# Side-chain chemistry at a nanobody interface with Syd

The site considered here on Syd, a protein from *Idiomarina loihiensis*, places hydrophobic side chains close to charged and polar ones. A binder must cover the former while compensating the latter for any water it displaces. The designs below form a ranked series of nanobody variants facing this problem. All structures and outcomes are computed predictions, and none has been checked by experiment.

Target sequence: MKTLEESIDALMTRYKENVPVRYTEYVEEWNSPIYGTVIDENTVEWTPCRQPEALNFDDLESALEMSFHQSIKTLFGRWYAGDLALDYQGHTISLLQTQSAEDGERLLENITGHILMKRRLKQPETVFIGLGSEDDGLLVTIDNQSGAVGLEWVGKEQHDVLSDSLAAWLDNCQPQVETDKNS

Starting nanobody: EVQLVESGGGLVQAGGSLRLFCAASGFTVSMNYMAWLRQAPGKRREWVALIHASGRTDYADSVKDRFTISRDNAKNTVSLQMNSLKPEDTAIYFCAAKTEYAWHKTEYDYWGQGTQVTVSS

Modelled complex:
């Protein structure tokens, strides 16, 4: 039986195999553990690496008086990586990752804002894990109560459930590989 | 379409105050990083103040305790209260935003046109 950790690791392996050179924004002061060869002032090669200590949600859970679904904590606590460009059923998704411990602190700030917005709007609490590339404001989220992965416009509830679980959803995502347009 | 429109700039004597406003349309200010940056003639654009989606604020050392960033979620605006103005604060002030959902990017996704602040000695 495949655990969520195994699904994440398998995806990371598939990603490295299908996207053998990976680029992300270079921010020198971040000194991210994923950084490799600097290409230019704005671009660096990256390689994923395991978080030595998983991103800690405990303080945020106490401050918000809630528990986050374990799949959220596992996803954001396993690897440091750049965002993964994925295909899911013909749709382009950017799966969000953290690149360093400091980047993780920024993520927790943004999750806080999202949760507070959901509470103000009296909507089910969700946590964003990805961006749809076709339309501004389209998110891939996890419903915090059920663990369901779904699509959601910023400020709205999930309108489409993609999978009952993150692990199952990840297993059906494929790295987006550049197509050869020179035919 | 996302738009940021600054207003409130002008000429003020040293020691005076101004309040800048940034009206946003096409997104929600409380769900994004909202920032003020400024550019003086012949200088690089520099960060001034930031309000996080959570409501936490941060300031450049040069303006700390003199400037206050705030937001009005009902009006979908961000403001910058500037007190104890100095000639060194003379610059074009820009409102900028980036989505909280791409927090590890440094470049702002949206920029206003800028508003001139001139502080006379």
């Amino acid at each position: 039986m495949k655990t969520l950790e195994e699904s994440i690791d398998a995806l990371m392996t598939r990603y490295k195999e299908n996207v053998p050179v990976r680029y992300t924004e270079y921010v020198e002061e971040w000194n991210s553990p994923i950084y490799g060869t600097v290409i230019d002032e704005n671009t660096v090669e990256w390689t994923p690496c395991r978080q030595p200590e998983a991103l800690n949600f405990d303080d945020l859970e106490s401050a918000l008086e809630m528990s986050f679904h374990q799949s959220i904590k596992t996803l954001f606590g396993r690897w440091y990586a750049g965002d993964l460009a994925l295909d899911y059923q013909g749709h382009t998704i950017s799966l969000l990752q953290t690149q360093s411990a400091e980047d993780g602190e920024r993520l927790l700030e943004n999750i806080t804002g999202h949760i507070l917005m959901k509470r103000r709007l009296k909507q089910p609490e969700t946590v964003f894990i990805g961006l749809g590339s076709e339309d501004d404001g389209l998110l891939v989220t996890i419903d915090n109560q059920s663990g369901a992965v779904g699509l959601e416009w910023v400020g709205k509830e999930q309108h489409d459930v993609l999978s009952d679980s993150l692990a199952a959803w990840l297993d059906n995502c494929q790295p987006q590989v550049e197509t050869d347009k020179n035919s | 379409e996302v738009q940021l429109v600054e207003s409130g700039g002008g000429l003020v004597q040293a020691g005076g105050s101004l309040r800048l406003f940034c009206a946003a349309s096409g997104f929600t200010v409380s769900m994004n990083y909202m920032a003020w940056l400024r550019q003086a003639p012949g200088k690089r654009r520099e960060w001034v103040a930031l309000i996080h989606a959570s409501g936490r604020t941060d300031y450049a050392d040069s303006v700390k305790d003199r400037f206050t960033i705030s937001r009005d979620n009902a009006k979908n605006t961000v403001s910058l209260q500037m007190n104890s103005l100095k000639p060194e604060d003379t610059a074009i002030y820009f409102c900028a935003a980036k989505t909280e959902y791409a927090w590890h990017k440094t470049e702002y996704d949206y920029w206003g046109q800028g508003t001139q602040v001139t502080v006379s000695s």

Numbering is sequential along each chain and follows no antibody scheme. Every mutation is in the binder, and each design is compared with its parent, the best design up to that point.

## 1. E to F at position 100

Mutating E to F at position 100, in CDR3, leaves predicted binding about the same. Both residues touch target N110 and hydrogen-bond to it through their backbone. The ring also reaches target G113 and H114, but this wider coverage brings no net benefit, and the parent stays.

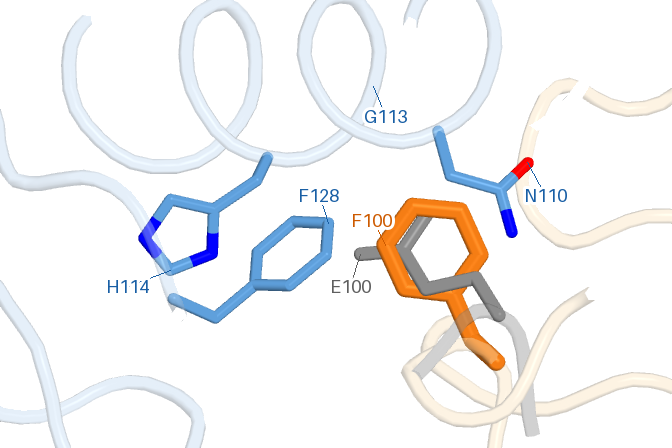
E to F at position 100, with the old side chain gray, the new one orange, and target N110, G113, H114 and F128 blue. Dashes in these pictures mark polar contacts in a single prediction; some don't hold up in repeat predictions, and the text doesn't count them.

## 2. W to F at position 103

With W to F at position 103, in CDR3, predicted affinity is essentially unchanged. The parent's tryptophan lies against target L96, R106, L107 and F128 and hydrogen-bonds to D103. Phenylalanine lacks the indole NH, but this design cannot be placed reliably on the target, so its contacts offer no explanation. Tryptophan is retained.

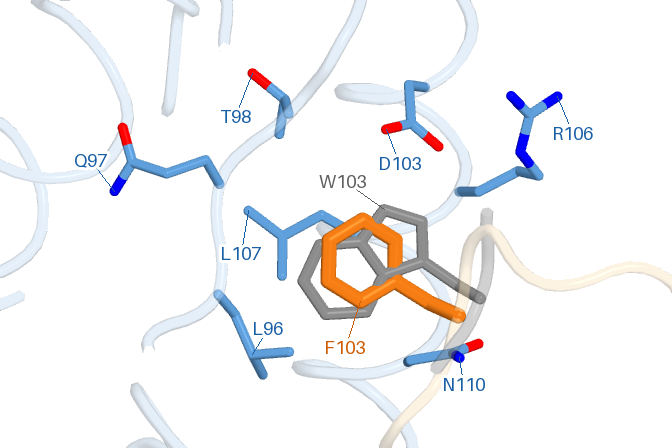
W to F at position 103, with target residues including L96, D103, R106 and L107.

## 3. Y to T at position 33

The CDR1 mutation Y to T at position 33 is predicted to bind about as well as the parent. Tyrosine touches and hydrogen-bonds to target N110, whereas threonine makes no persistent contact. Those interactions may be dispensable, or offset by new CDR3 contacts. The mutation is not kept.

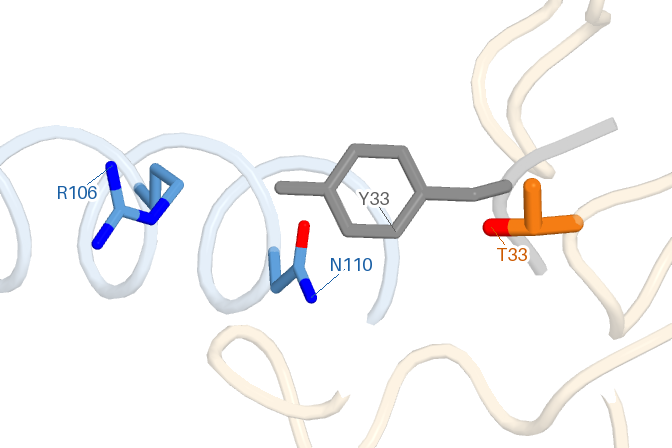
Y to T at position 33, with target R106 and N110.

## 4. E to I at position 100

A large predicted gain follows from E to I at position 100. Isoleucine keeps the same contact and backbone hydrogen bond with target N110, so the contacts do not explain the difference. Losing the charge seems insufficient, since phenylalanine does that too. A compact, branched hydrophobic residue may fit better or steady the loop. This design becomes the parent.

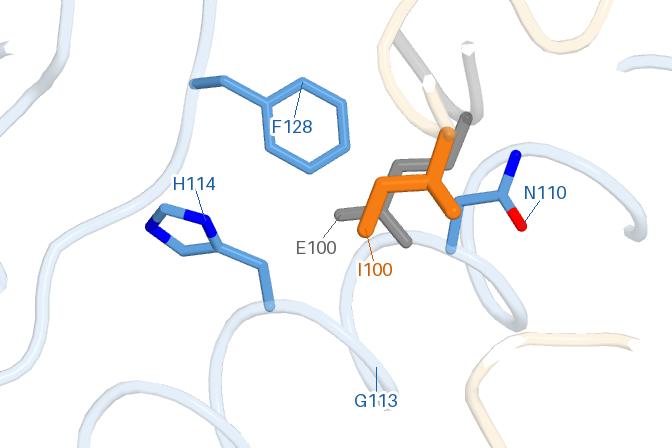
E to I at position 100, with target N110, G113, H114 and F128.

## 5. Y to T at position 101

The design carrying Y to T at position 101, in CDR3, is predicted to bind far more weakly. Tyrosine hydrogen-bonds to target H114 and sits among the hydrophobic F128, L139 and V154. Threonine touches target L96, F128 and L131 but loses H114, L139 and V154. It is probably too short to fill this pocket and reach the histidine, and tyrosine stays.

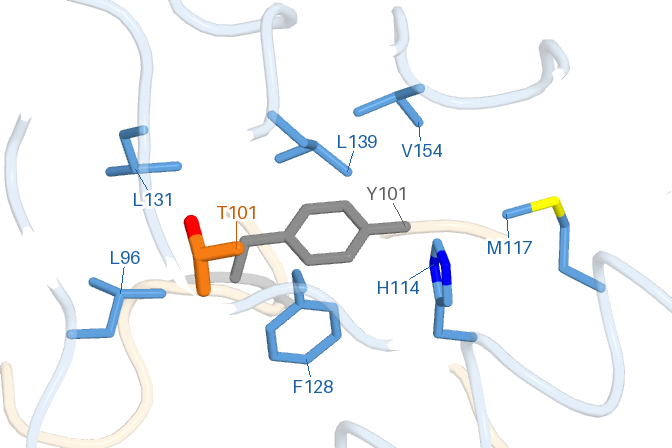
Y to T at position 101, with target residues including H114, F128, L139 and V154.

## 6. H to K at position 104

Changing H to K at position 104, in CDR3, gives a predicted loss. Histidine hydrogen-bonds to target D83, while lysine only grazes target E25. The binder also shifts, and its R56 loses a salt bridge to target E109. A positive charge alone apparently does not secure this acidic region, so the parent stands.

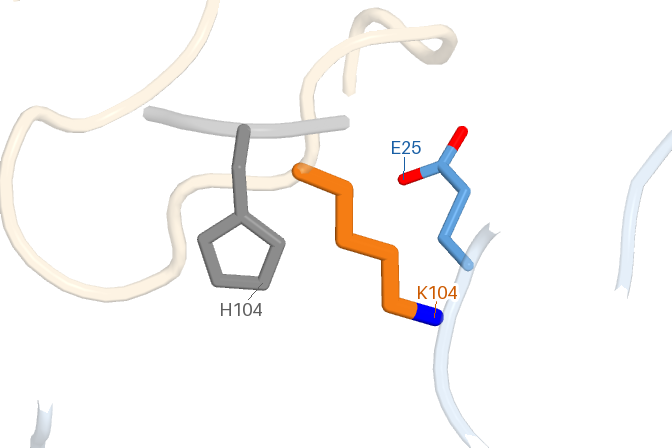
H to K at position 104, with target E25 and the old binder superimposed on the new pose.

## 7. H to Q at position 104

Little changes in predicted binding with H to Q at position 104. Glutamine gives up target D83, instead touching Q99 and hydrogen-bonding to D103 and the backbone of Q97. This looks like an even exchange of polar partners, and it is not carried forward.

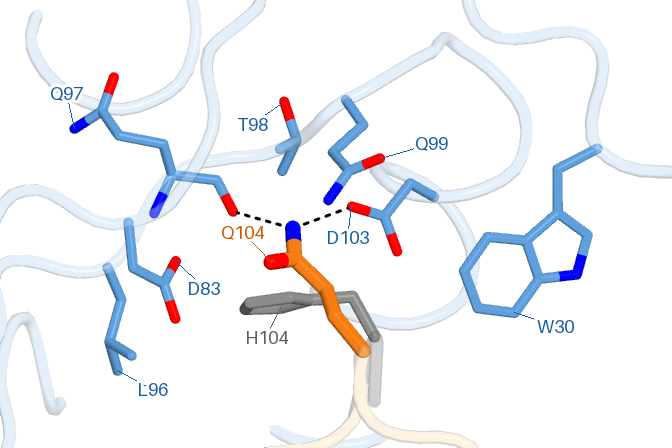
H to Q at position 104, with target residues including D83, Q97, Q99 and D103.

## 8. H to R at position 104

With H to R at position 104, the nanobody is predicted to bind more tightly. Arginine forms salt bridges with target D83 and D103, hydrogen-bonds to the Q97 backbone, and rests against W30 and Q99. Its flat guanidinium group donates hydrogen bonds in several directions, which may let it unite the partners of histidine and glutamine where lysine does not. R104 joins I100 in the new parent.

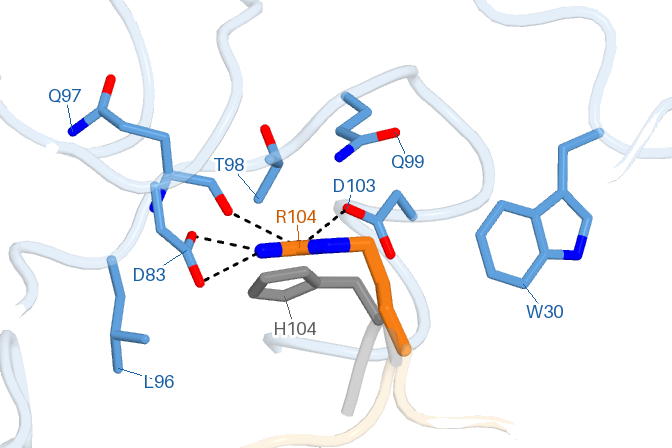
H to R at position 104, with target residues including W30, D83, Q97 and D103.

## 9. S to E at position 30 and R to N at position 104

Combining S to E at position 30 with R to N at position 104 leaves predicted affinity level with the parent. In CDR1, glutamate replaces serine's hydrogen bond to target R120 with a salt bridge and touches M117. In CDR3, asparagine reduces arginine's network to a hydrogen bond with target D83. A gain may cancel a loss, but neither mutation is examined alone. Neither is kept.

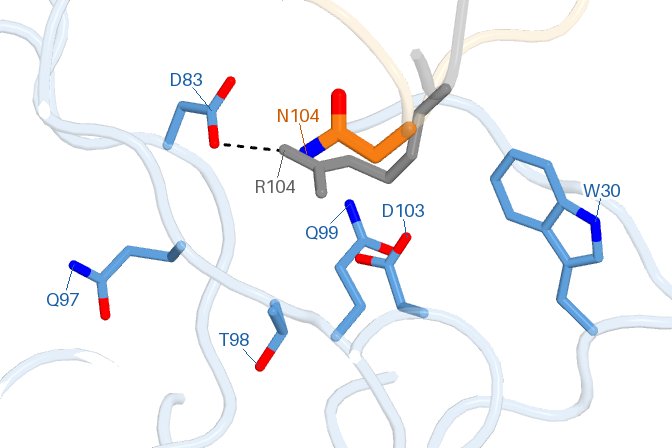
R to N at position 104, with target residues including D83, Q97 and D103.

## 10. M to E at position 31 and A to W at position 102

No appreciable predicted change results from M to E at position 31 together with A to W at position 102. In CDR1, glutamate keeps methionine's contact with target M117 but trades G113, H114 and V154 for a salt bridge to R120. In CDR3, where alanine has no lasting contact, tryptophan meets target residues including L131, L138 and V154 and hydrogen-bonds to the G132 backbone. The binder also moves, and the separate effects cannot be resolved. The parent remains.

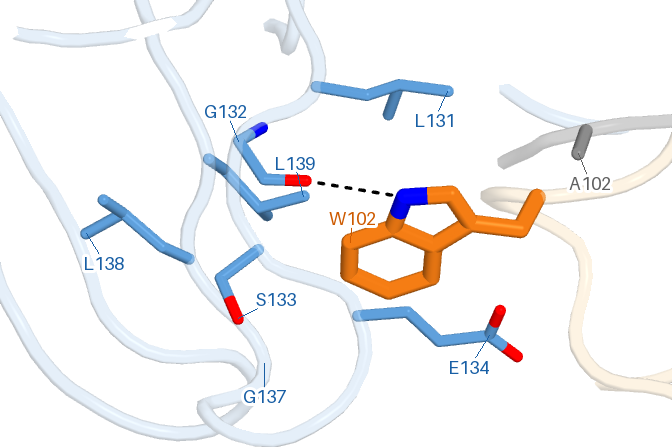
A to W at position 102, with target residues including L131, G132, E134 and L138.

## 11. M to W at position 31

Mutating M to W at position 31 produces a large predicted gain. Like methionine, tryptophan contacts target M117 and V154, but it exchanges G113 and H114 for L121 and G155. The broad, rigid indole plausibly covers this hydrophobic patch between helix and loop better than a flexible chain does. W31 is carried forward with I100 and R104.

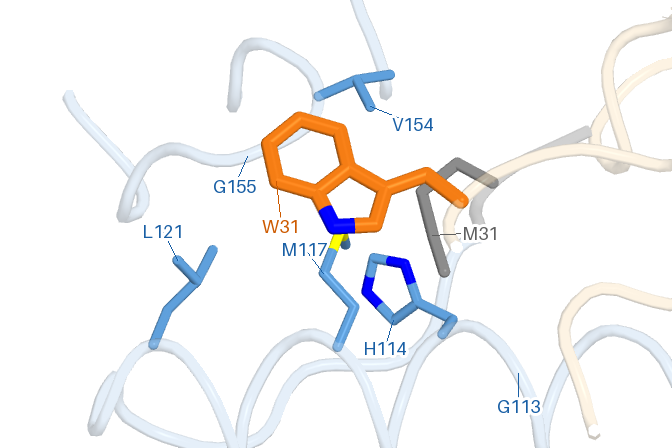
M to W at position 31, with target residues including M117, L121, V154 and G155.

## 12. Y to M at position 101

For Y to M at position 101, the result is a large predicted loss. Methionine is hydrophobic but has neither the ring that lies against target F128, L139 and V154 nor a hydroxyl for H114. Together with the threonine design, this suggests a need for tyrosine's shape, its hydroxyl or both. The modelled placement is uncertain, however, so that reading is tentative. Tyrosine is kept.

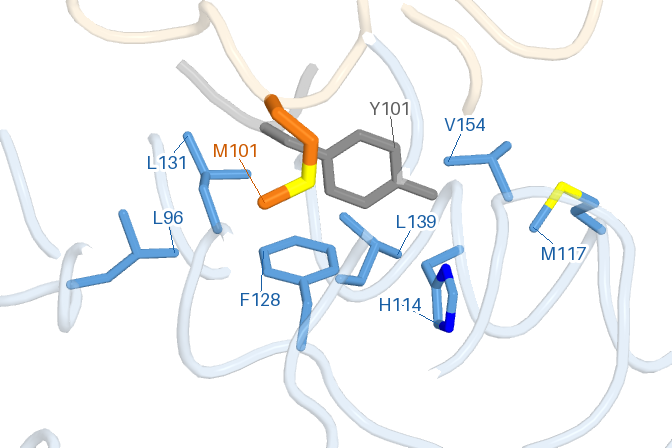
Y to M at position 101, with target residues including H114, F128, L139 and V154.

## 13. S to T at position 54

After S to T at position 54, in CDR2, the design is predicted to bind more weakly. Threonine still touches target E109 and T112 but loses serine's hydrogen bond to E109. Binder S30 and Y33 also lose their hydrogen bonds to the target. The added methyl group may misalign the hydroxyl and disturb neighbouring CDR1, and serine stays.

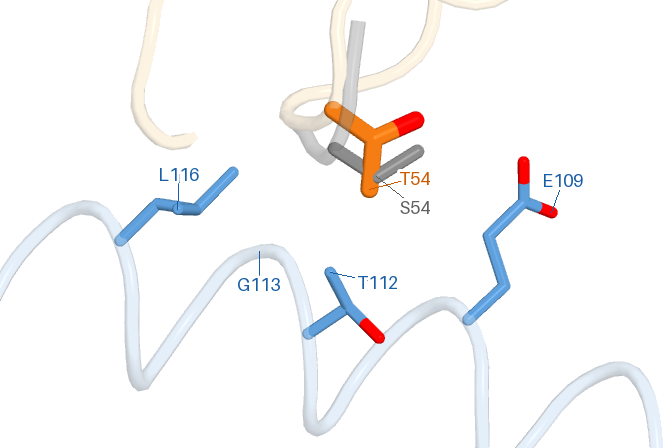
S to T at position 54, with target E109, T112, G113 and L116.

## 14. R to G at position 56 and I to N at position 100

Pairing R to G at position 56 with I to N at position 100 brings a large predicted loss. Glycine removes the CDR2 salt bridge to target E109. Asparagine preserves the contacts with target N110 and adds a hydrogen bond to its backbone, but returns a polar group to position 100. Either mutation or both could be responsible, and neither is adopted.

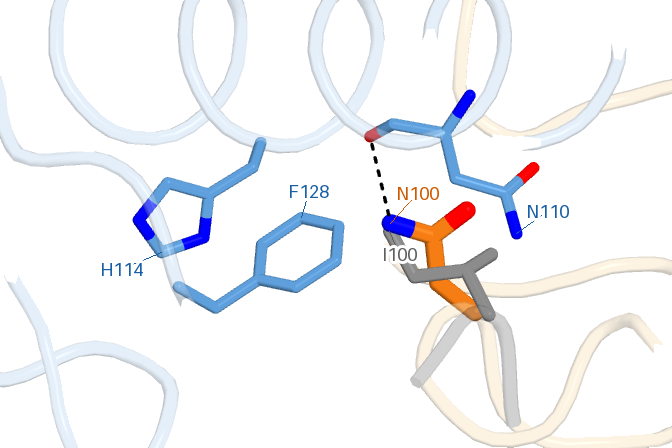
I to N at position 100, with target N110, H114 and F128.

## What the predictions favor

The best design overall is design 11, which carries M to W at position 31, E to I at position 100 and H to R at position 104. It is predicted to bind far more tightly than the start, and its interface is modelled with confidence.

Final nanobody: EVQLVESGGGLVQAGGSLRLFCAASGFTVSWNYMAWLRQAPGKRREWVALIHASGRTDYADSVKDRFTISRDNAKNTVSLQMNSLKPEDTAIYFCAAKTIYAWRKTEYDYWGQGTQVTVSS

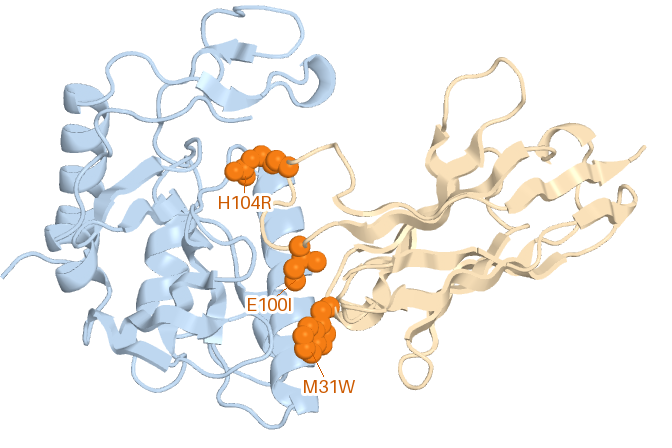
The final complex, with the target pale blue, the binder pale orange, and side chains that differ from the start as orange spheres.

The predictions favor aromatic residues on the target's hydrophobic surfaces: binder W31 over target M117, L121 and V154, and binder Y101 beside target F128 and L139, bonded to H114. Binder position 100 prefers isoleucine to glutamate or phenylalanine. At position 104, arginine spanning target D83 and D103 is the best single substitution. Binder S54 and R56 supply polar partners for target E109, although the contribution of R56 is not isolated. Positions 33 and, less certainly, 103 appear more tolerant.

The changes to avoid, by the same predictions, are threonine or methionine at binder position 101, lysine at 104, threonine at 54, and glycine at 56 combined with asparagine at 100. Extra contacts alone do not ensure a predicted gain; this site appears to reward side chains whose shape and hydrogen-bonding geometry match the local surface.